Student: The target is a phage antirepressor KilAC domain-containing protein from Pseudomonas, possibly just one domain of it.

Target sequence: MNRTIDQAAELLRQPPQQFRNRLKALGVLTKDSQLESRYEGSGYLFTRTKHYMNRGLGREVPYHVVMITERGIAYLAERLDIPYKEEAA

Starting minibinder: DKVEEIRSFFDKLLAEQLGNESPNLYLDMVDENGEMVTYTVKPDDDNDDVVDKYIKYNMKKASPEIKKIFVKFMKDFLEQFREIIEEDQ

The two are predicted to dock like this:
């Protein structure tokens, strides 16, 4: 199951703003909360492109949603020293 | 000139906030001490109150003309965000 950053934060029981800041500190996200290019194709995180109708421009414009894979959850939990498993240790 | 700068700012902000795929908005505000804090806008918060707060904290010294332009674009931004998120429910 792929998750957004907010969903990953909820799963890992982390405050969403703190979780985002920690991902920026790890070099996973840019300061604009976009996925760092070295993580594209990593199998841990990826970017999903969606579109919306921009009323000011009168056309559809893209926006990017950072997604985290199941492998990515485990990877980030390890890097952040956060316990993560469906079964308690 | 200024209009285009403000439009571009809100277009970028809209894409960033949509990319969170969260019903909340996360807006940076400068508090009375000059510190940057993140204000969470919840789905049931009143858009006019959000705009008033943003202008108060971030645009205290801006001219009335610039404030008018900013208010217009910010209201449009908030309305667009809520419409798009509501459709995705």
């Amino acid at each position: 199951m792929n998750r957004t950053i907010d969903q990953a934060a909820e799963l890992l029981r982390q405050p969403p703003q703190q979780f985002r800041n920690r991902l920026k500190a790890l070099g996973v996200l840019t300061k604009d909360s976009q996925l760092e290019s070295r993580y594209e194709g990593s199998g841990y995180l990826f970017t999903r492109t969606k579109h919306y109708m921009n009323r000011g421009l009168g056309r559809e414009v893209p926006y990017h949603v950072v997604m985290i894979t199941e492998r990515g959850i485990a990877y980030l939990a390890e890097r952040l020293d956060i316990p993560y498993k469906e079964e308690a240790a | 000139d200024k209009v285009e700068e403000i439009r571009s700012f809100f277009d970028k902000l809209l894409a960033e906030q949509l990319g969170n795929e969260s019903p909340n908005l996360y807006l940076d505000m400068v508090d009375e001490n000059g510190e940057m804090v993140t204000y969470t806008v919840k789905p049931d918060d009143d858009n006019d109150d959000v705009v008033d707060k943003y202008i108060k904290y971030n645009m205290k010294k801006a001219s009335p003309e610039i404030k008018k332009i900013f208010v217009k674009f910010m209201k449009d931004f908030l309305e667009q965000f809520r419409e798009i998120i509501e459709e995705d429910q």

Tutor: All the structures and outcomes we discuss are computed, and none is measured.

Student: Is the interaction with the target likely to be reinforced by N20W/T38Y?

Tutor: Yes, likely greatly reinforced. In the binder's first helix, Asn20 contacts only the target's Arg20, with a hydrogen bond. Trp20 gives up that bond but spreads across the target's Ile5, Arg20, Leu29 and Ser33, plausibly burying more nonpolar surface. On the binder's second strand, Tyr38 keeps threonine's contact with target Gln17 and adds a hydrogen bond to target Asn21. This mutant alone can't divide the credit, but it becomes the parent.

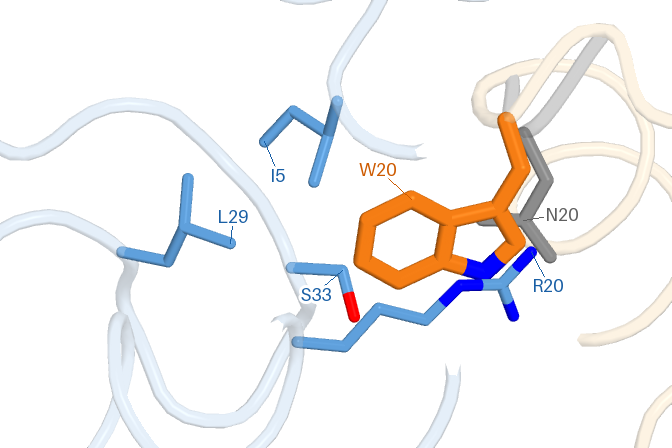
N20W with the target's Ile5, Arg20, Leu29 and Ser33, showing the old side chain in gray, the new one in orange and target residues in blue. In every panel, a dashed line is a polar contact in that particular model; the description keeps to bonds found in a majority of the models.

Student: Any binding penalty from W20Q?

Tutor: Yes, a large predicted penalty. Gln20 hydrogen-bonds to the target's Arg20, much as asparagine does, but loses the target's Ile5, Leu29 and Ser33. Since Tyr38 is still present, this points to the tryptophan as a major contributor. A polar bond apparently can't replace a broad ring covering this partly hydrophobic patch, so Trp20 stays.

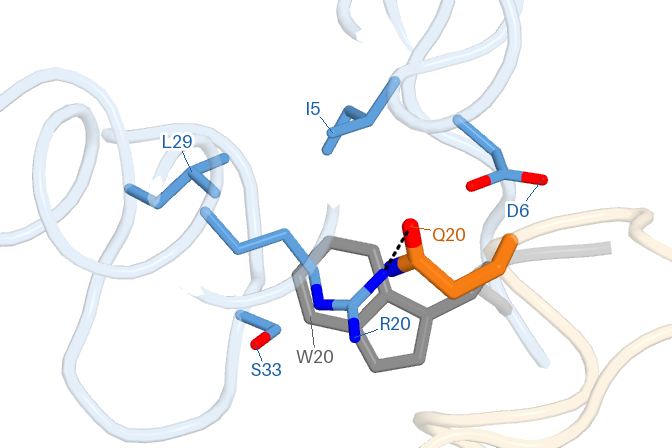
W20Q with the target's Ile5, Asp6, Arg20, Leu29 and Ser33.

Student: What happens to binding in the D11N/L18I mutant?

Tutor: It likely stays put. Both positions are in the binder's first helix. Asn11 hydrogen-bonds to the target's Asn54 just as aspartate does, and Ile18 takes over leucine's contacts with the target's Tyr52 and Tyr63. Each replacement matches the original in size and seems to do the same job. The parent is unchanged.

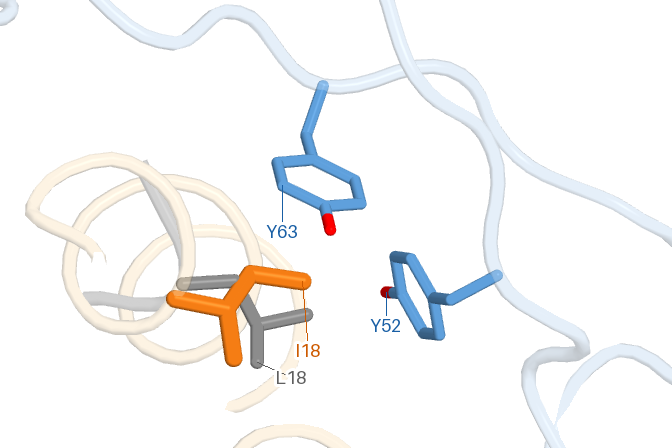
L18I with the target's Tyr52 and Tyr63.

Student: Can I order L18I alone without worrying about losing binding?

Tutor: Yes, predicted binding holds steady. Ile18 again rests against the target's Tyr52 and Tyr63, whose rings seem to accept either branched hydrophobic shape. This also suggests that D11N is roughly neutral, with no opposing effects hidden in the pair. The parent keeps Leu18.

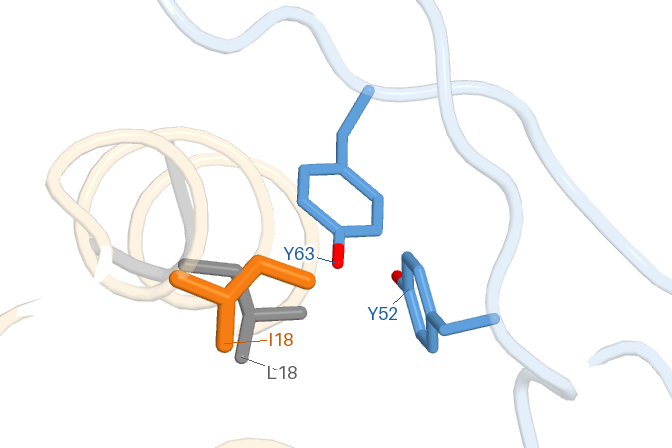
L18I as a single mutation, with the target's Tyr52 and Tyr63.

Student: Does Y38N make this a better or a worse binder?

Tutor: Neither; it is predicted to stay comparable. Asn38 loses the hydrogen bond to target Asn21 but stays against target Gln17 and forms one there. The binder's Tyr26 also loses contact with target Pro16. The ring at 38 looks dispensable, which suggests Trp20 supplies most of the first mutant's gain. The parent retains Tyr38.

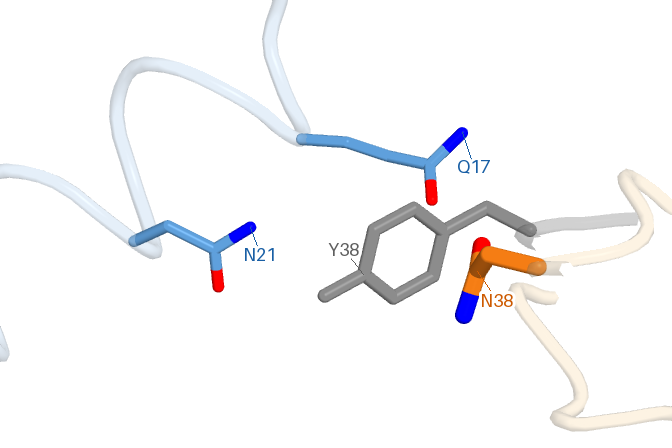
Y38N with the target's Gln17 and Asn21.

Student: Is E16W/I84V likely to reinforce the interaction?

Tutor: No, it likely undermines it. Glu16, in the binder's first helix, lies against the target's Ser33 and hydrogen-bonds to it, whereas Trp16 only grazes target Asp32. In the binder's third helix, the smaller Val84 preserves isoleucine's contact with target Tyr52. The binder's Tyr38 also loses its bond to target Asn21. Losing the Ser33 bond is a plausible cause, though the valine may contribute. Neither mutation is kept.

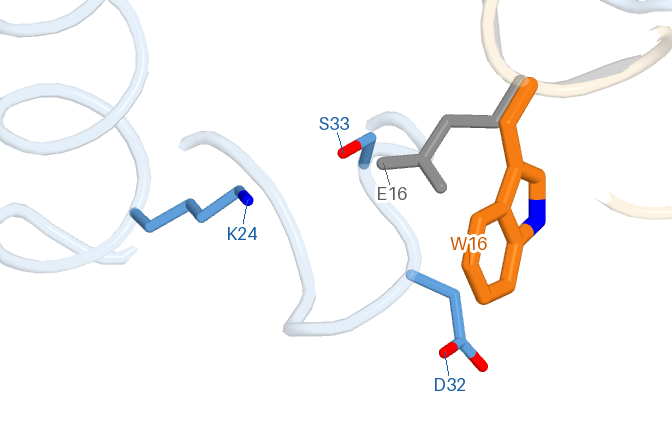
E16W with the target's Lys24, Asp32 and Ser33.

Student: Is there a binding penalty from K12Y/E16Q?

Tutor: Yes, the prediction shows a penalty. In the parent's first helix, Lys12 makes only marginal contact with target Asp32, and Tyr12 forms a hydrogen bond there. But Gln16, despite resembling glutamate, loses the bond to target Ser33 and merely brushes it and Asp32. The contacts from binder Tyr26 to target Pro16 and binder Tyr38 to target Asn21 also go. A charged carboxylate may be the better acceptor for serine's hydroxyl, but the two mutations aren't separated. The parent stands.

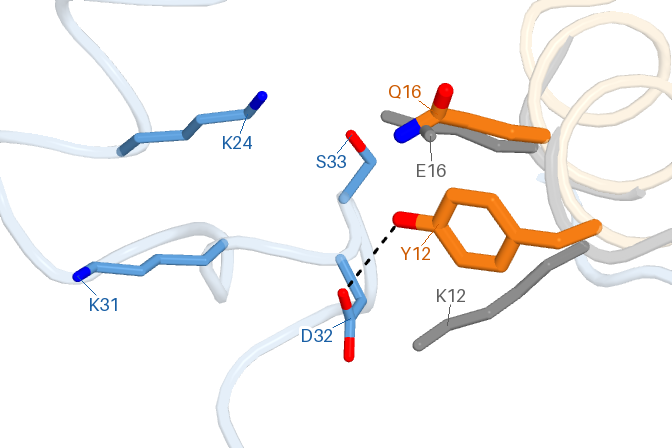
E16Q and K12Y with the target's Lys24, Lys31, Asp32 and Ser33.

Student: What happens to binding with E16F/Y26Q?

Tutor: It likely goes down. Phe16 still touches the target's Ser33 but has no polar group to bond with it. On the binder's first strand, Tyr26 lies against the target's Pro16, Gln17 and Arg20, while Gln26 makes only faint contact with the last two. The bond from binder Tyr38 to target Asn21 disappears too. Either mutation could be responsible, though losing Glu16 is a recurring feature. Both are set aside.

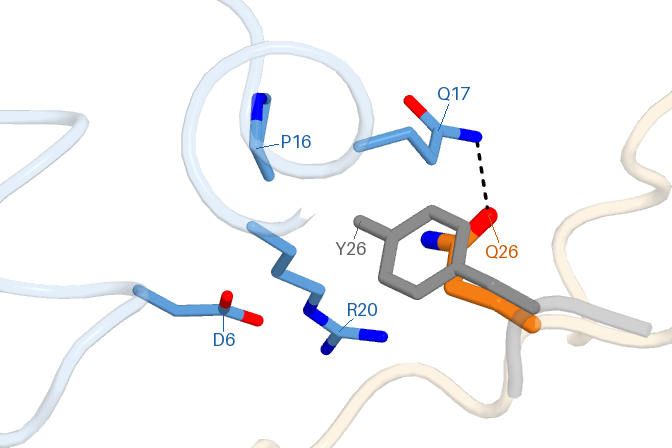
Y26Q with the target's Asp6, Pro16, Gln17 and Arg20.

Student: Can I order L14E/E79I without risking binding?

Tutor: No, binding likely drops. Glu14 keeps leucine's contact with target Tyr52 and adds a hydrogen bond, but it puts a charge at a hydrophobic contact on the binder's first helix, where shedding water may be costly. In the third helix, Ile79 gives up glutamate's salt bridge to target Arg55 and finds no lasting partner. Binder Asp11 also loses its bond to target Asn54, and binder Gln80 its packing against Arg55. The cost can't be assigned to one mutation, and neither is kept.

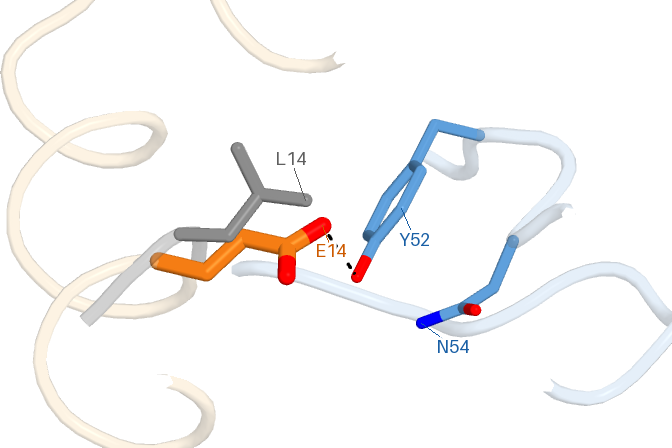
L14E with the target's Tyr52 and Asn54.

Student: Would Y38D give a better or a worse binder?

Tutor: Neither; predicted binding stays comparable. Asp38 remains against target Gln17 without the bond to target Asn21, while the binder's nearby Thr40 picks up a hydrogen bond to Gln17. That may compensate, and position 38 again seems tolerant of a small polar residue. The parent stays as it is.

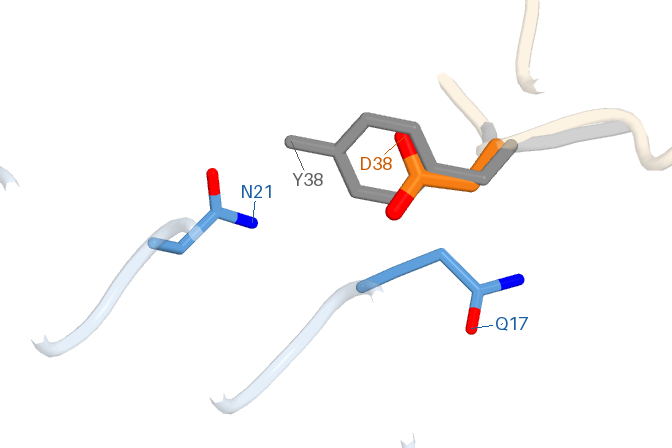
Y38D with the target's Gln17 and Asn21.

Student: Is the interaction likely to be reinforced by L14M/E16K?

Tutor: No, likely severely undermined. Met14 maintains leucine's contact with target Tyr52, but Lys16 loses target Ser33 and has no stable partner. Elsewhere, binder Trp20 loses target Leu29, binder Glu79 loses its salt bridge to target Arg55, and binder Gln80 shifts its hydrogen bond from the backbone of Arg55 to that of target Met53. The charge reversal may unsettle the interface, perhaps through repulsion from the target's nearby Lys24, though methionine can't be cleared. Neither mutation goes forward.

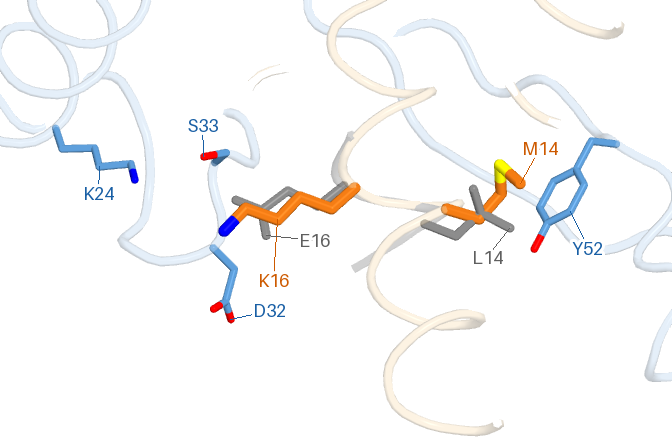
E16K and L14M with the target's Lys24, Asp32, Ser33 and Tyr52.

Student: Any binding penalty from Y26S?

Tutor: None; it's a predicted bonus. Ser26 trades the ring's contacts with the target's Pro16, Gln17 and Arg20 for a hydrogen bond to Gln17, and the binder's Tyr38 now nestles against target Asn21. A short hydroxyl side chain may let the binder's strands sit more comfortably against this polar helix. It also suggests that losing Tyr26 isn't in itself the trouble with E16F/Y26Q. This mutant becomes the parent.

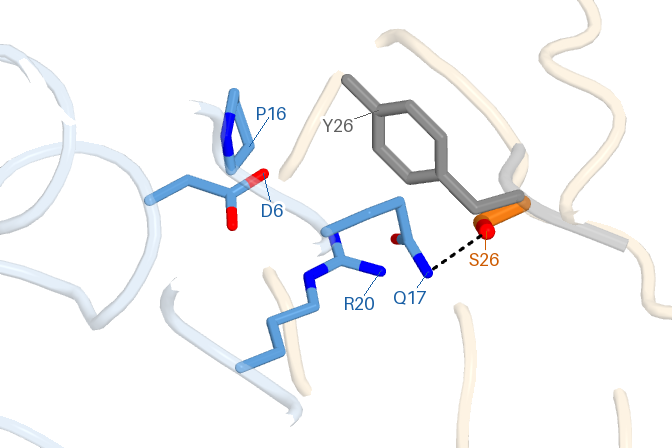
Y26S with the target's Asp6, Pro16, Gln17 and Arg20.

Student: What happens to binding in the W20Q/D76F mutant?

Tutor: It likely goes down sharply. Gln20 again holds only the target's Arg20, giving up Ile5, Leu29 and Ser33. In the binder's third helix, Phe76 lies against the target's Arg55 and Gly56, where aspartate hardly reaches Arg55. Meanwhile, binder Glu16 leaves Ser33 for the like-charged target Asp32, and binder Ser26 loses its bond to target Gln17. W20Q is very costly alone in the earlier parent, so it probably dominates here. The parent keeps Trp20 and Asp76.

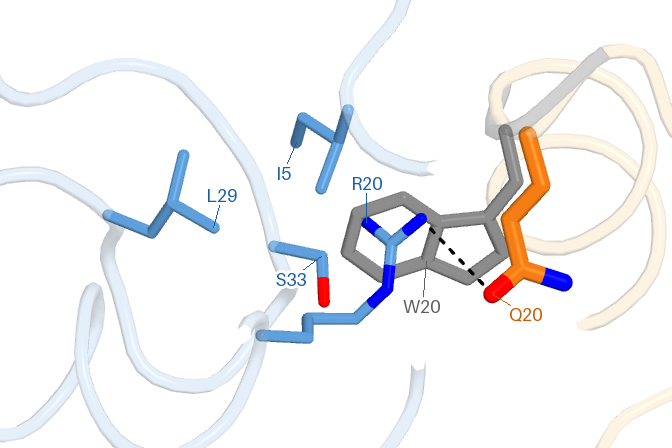
W20Q with the target's Ile5, Arg20, Leu29 and Ser33.

Student: Can I order F81Y without worrying about losing binding?

Tutor: No, binding likely drops. Neither phenylalanine nor tyrosine at this position in the binder's third helix has a persistent target contact, yet the binder's Tyr38 loses both its bond and its packing with target Asn21. Direct contacts don't explain the result. The added hydroxyl might disturb the binder's own packing, but that is a guess. Phe81 stays.

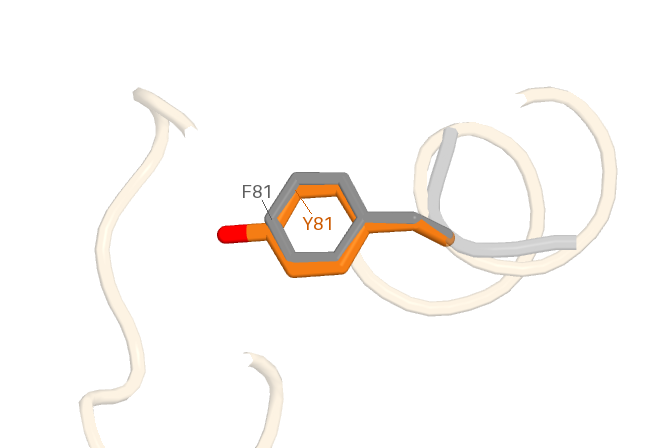
F81Y, with no target residue close enough to be drawn.

Student: Does E21G turn this into a better or a worse binder?

Tutor: A much worse one, by prediction. Glu21, in the loop after the binder's first helix, forms salt bridges with the target's Arg48 and Lys50 and lies against its Val65. Glycine loses all of that and only skims target Thr4. Binder Ser22 also loses its hydrogen bond to target Asp6, and binder Tyr38 its packing with target Asn21. The basic patch appears to need an acidic partner, and glycine may loosen the loop as well. Glu21 stays.

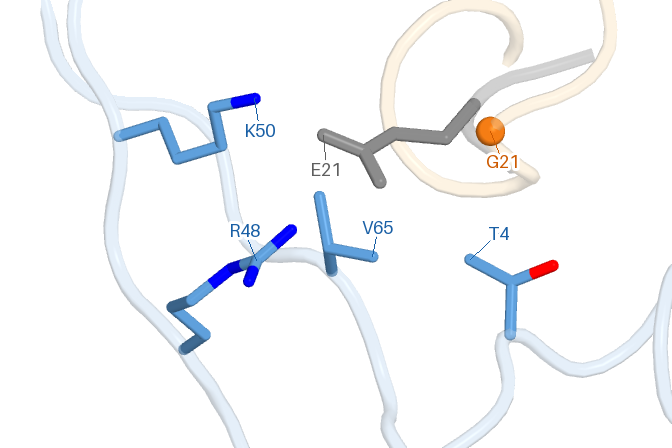
E21G with the target's Thr4, Arg48, Lys50 and Val65.

Student: Is D11S likely to reinforce the interaction?

Tutor: No, it likely undermines it. Ser11 still hydrogen-bonds to the target's Asn54, although binder Ser22 loses its bond to target Asp6. The local contacts don't explain the drop. Since asparagine is tolerated here, side-chain reach or shape may matter more than charge. The parent keeps Asp11.

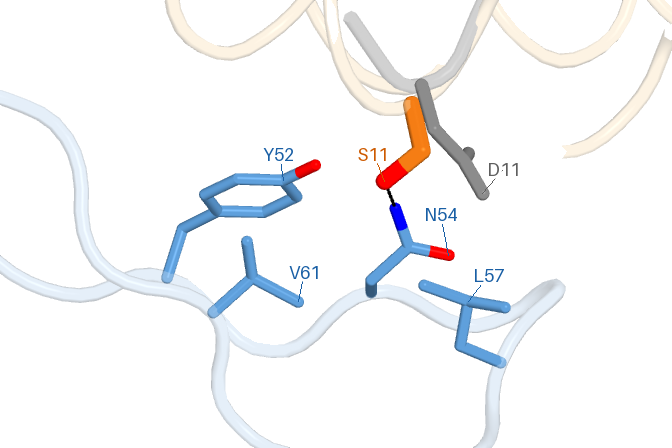
D11S with the target's Tyr52, Asn54, Leu57 and Val61.

Student: Which design comes out best overall?

Tutor: The one carrying N20W/Y26S/T38Y. It is predicted to bind far better than the starting design, with a confidently modelled interface.

Final sequence: DKVEEIRSFFDKLLAEQLGWESPNLSLDMVDENGEMVYYTVKPDDDNDDVVDKYIKYNMKKASPEIKKIFVKFMKDFLEQFREIIEEDQ

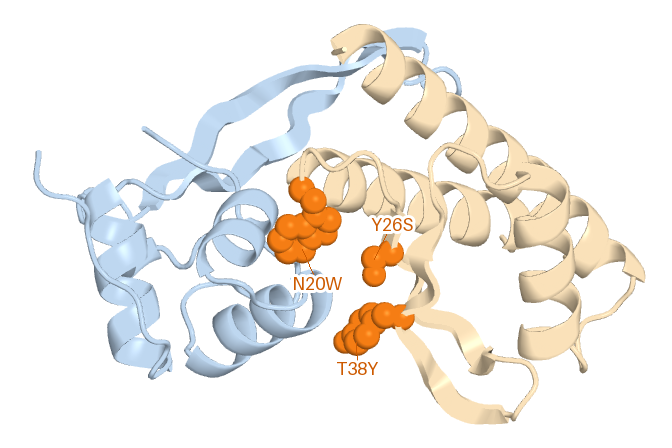
The whole final complex, with the target in pale blue, the binder in pale orange and the side chains that differ from the start as orange spheres.

Student: So what does this target want from a binder?

Tutor: The predictions most clearly favor tryptophan at binder position 20, covering the target's Ile5, Arg20, Leu29 and Ser33, and glutamate at 21, pairing with its Arg48 and Lys50. They favor a small serine at 26, bonding to target Gln17, while 38 accepts tyrosine, asparagine or aspartate, at least alongside Tyr26. Position 18 takes leucine or isoleucine against the target's Tyr52 and Tyr63, and 11 takes aspartate or asparagine facing its Asn54.

They also lean toward keeping the binder's Glu16 for target Ser33, Leu14 and Ile84 for target Tyr52, and Glu79 for target Arg55, though these change only in paired mutations. What they disfavor is a smaller polar residue at 20, glycine at 21, serine at 11 and tyrosine at 81. Extra bulk or a new hydrogen bond is no guarantee of better predicted binding, because each side chain has to suit the patch it faces.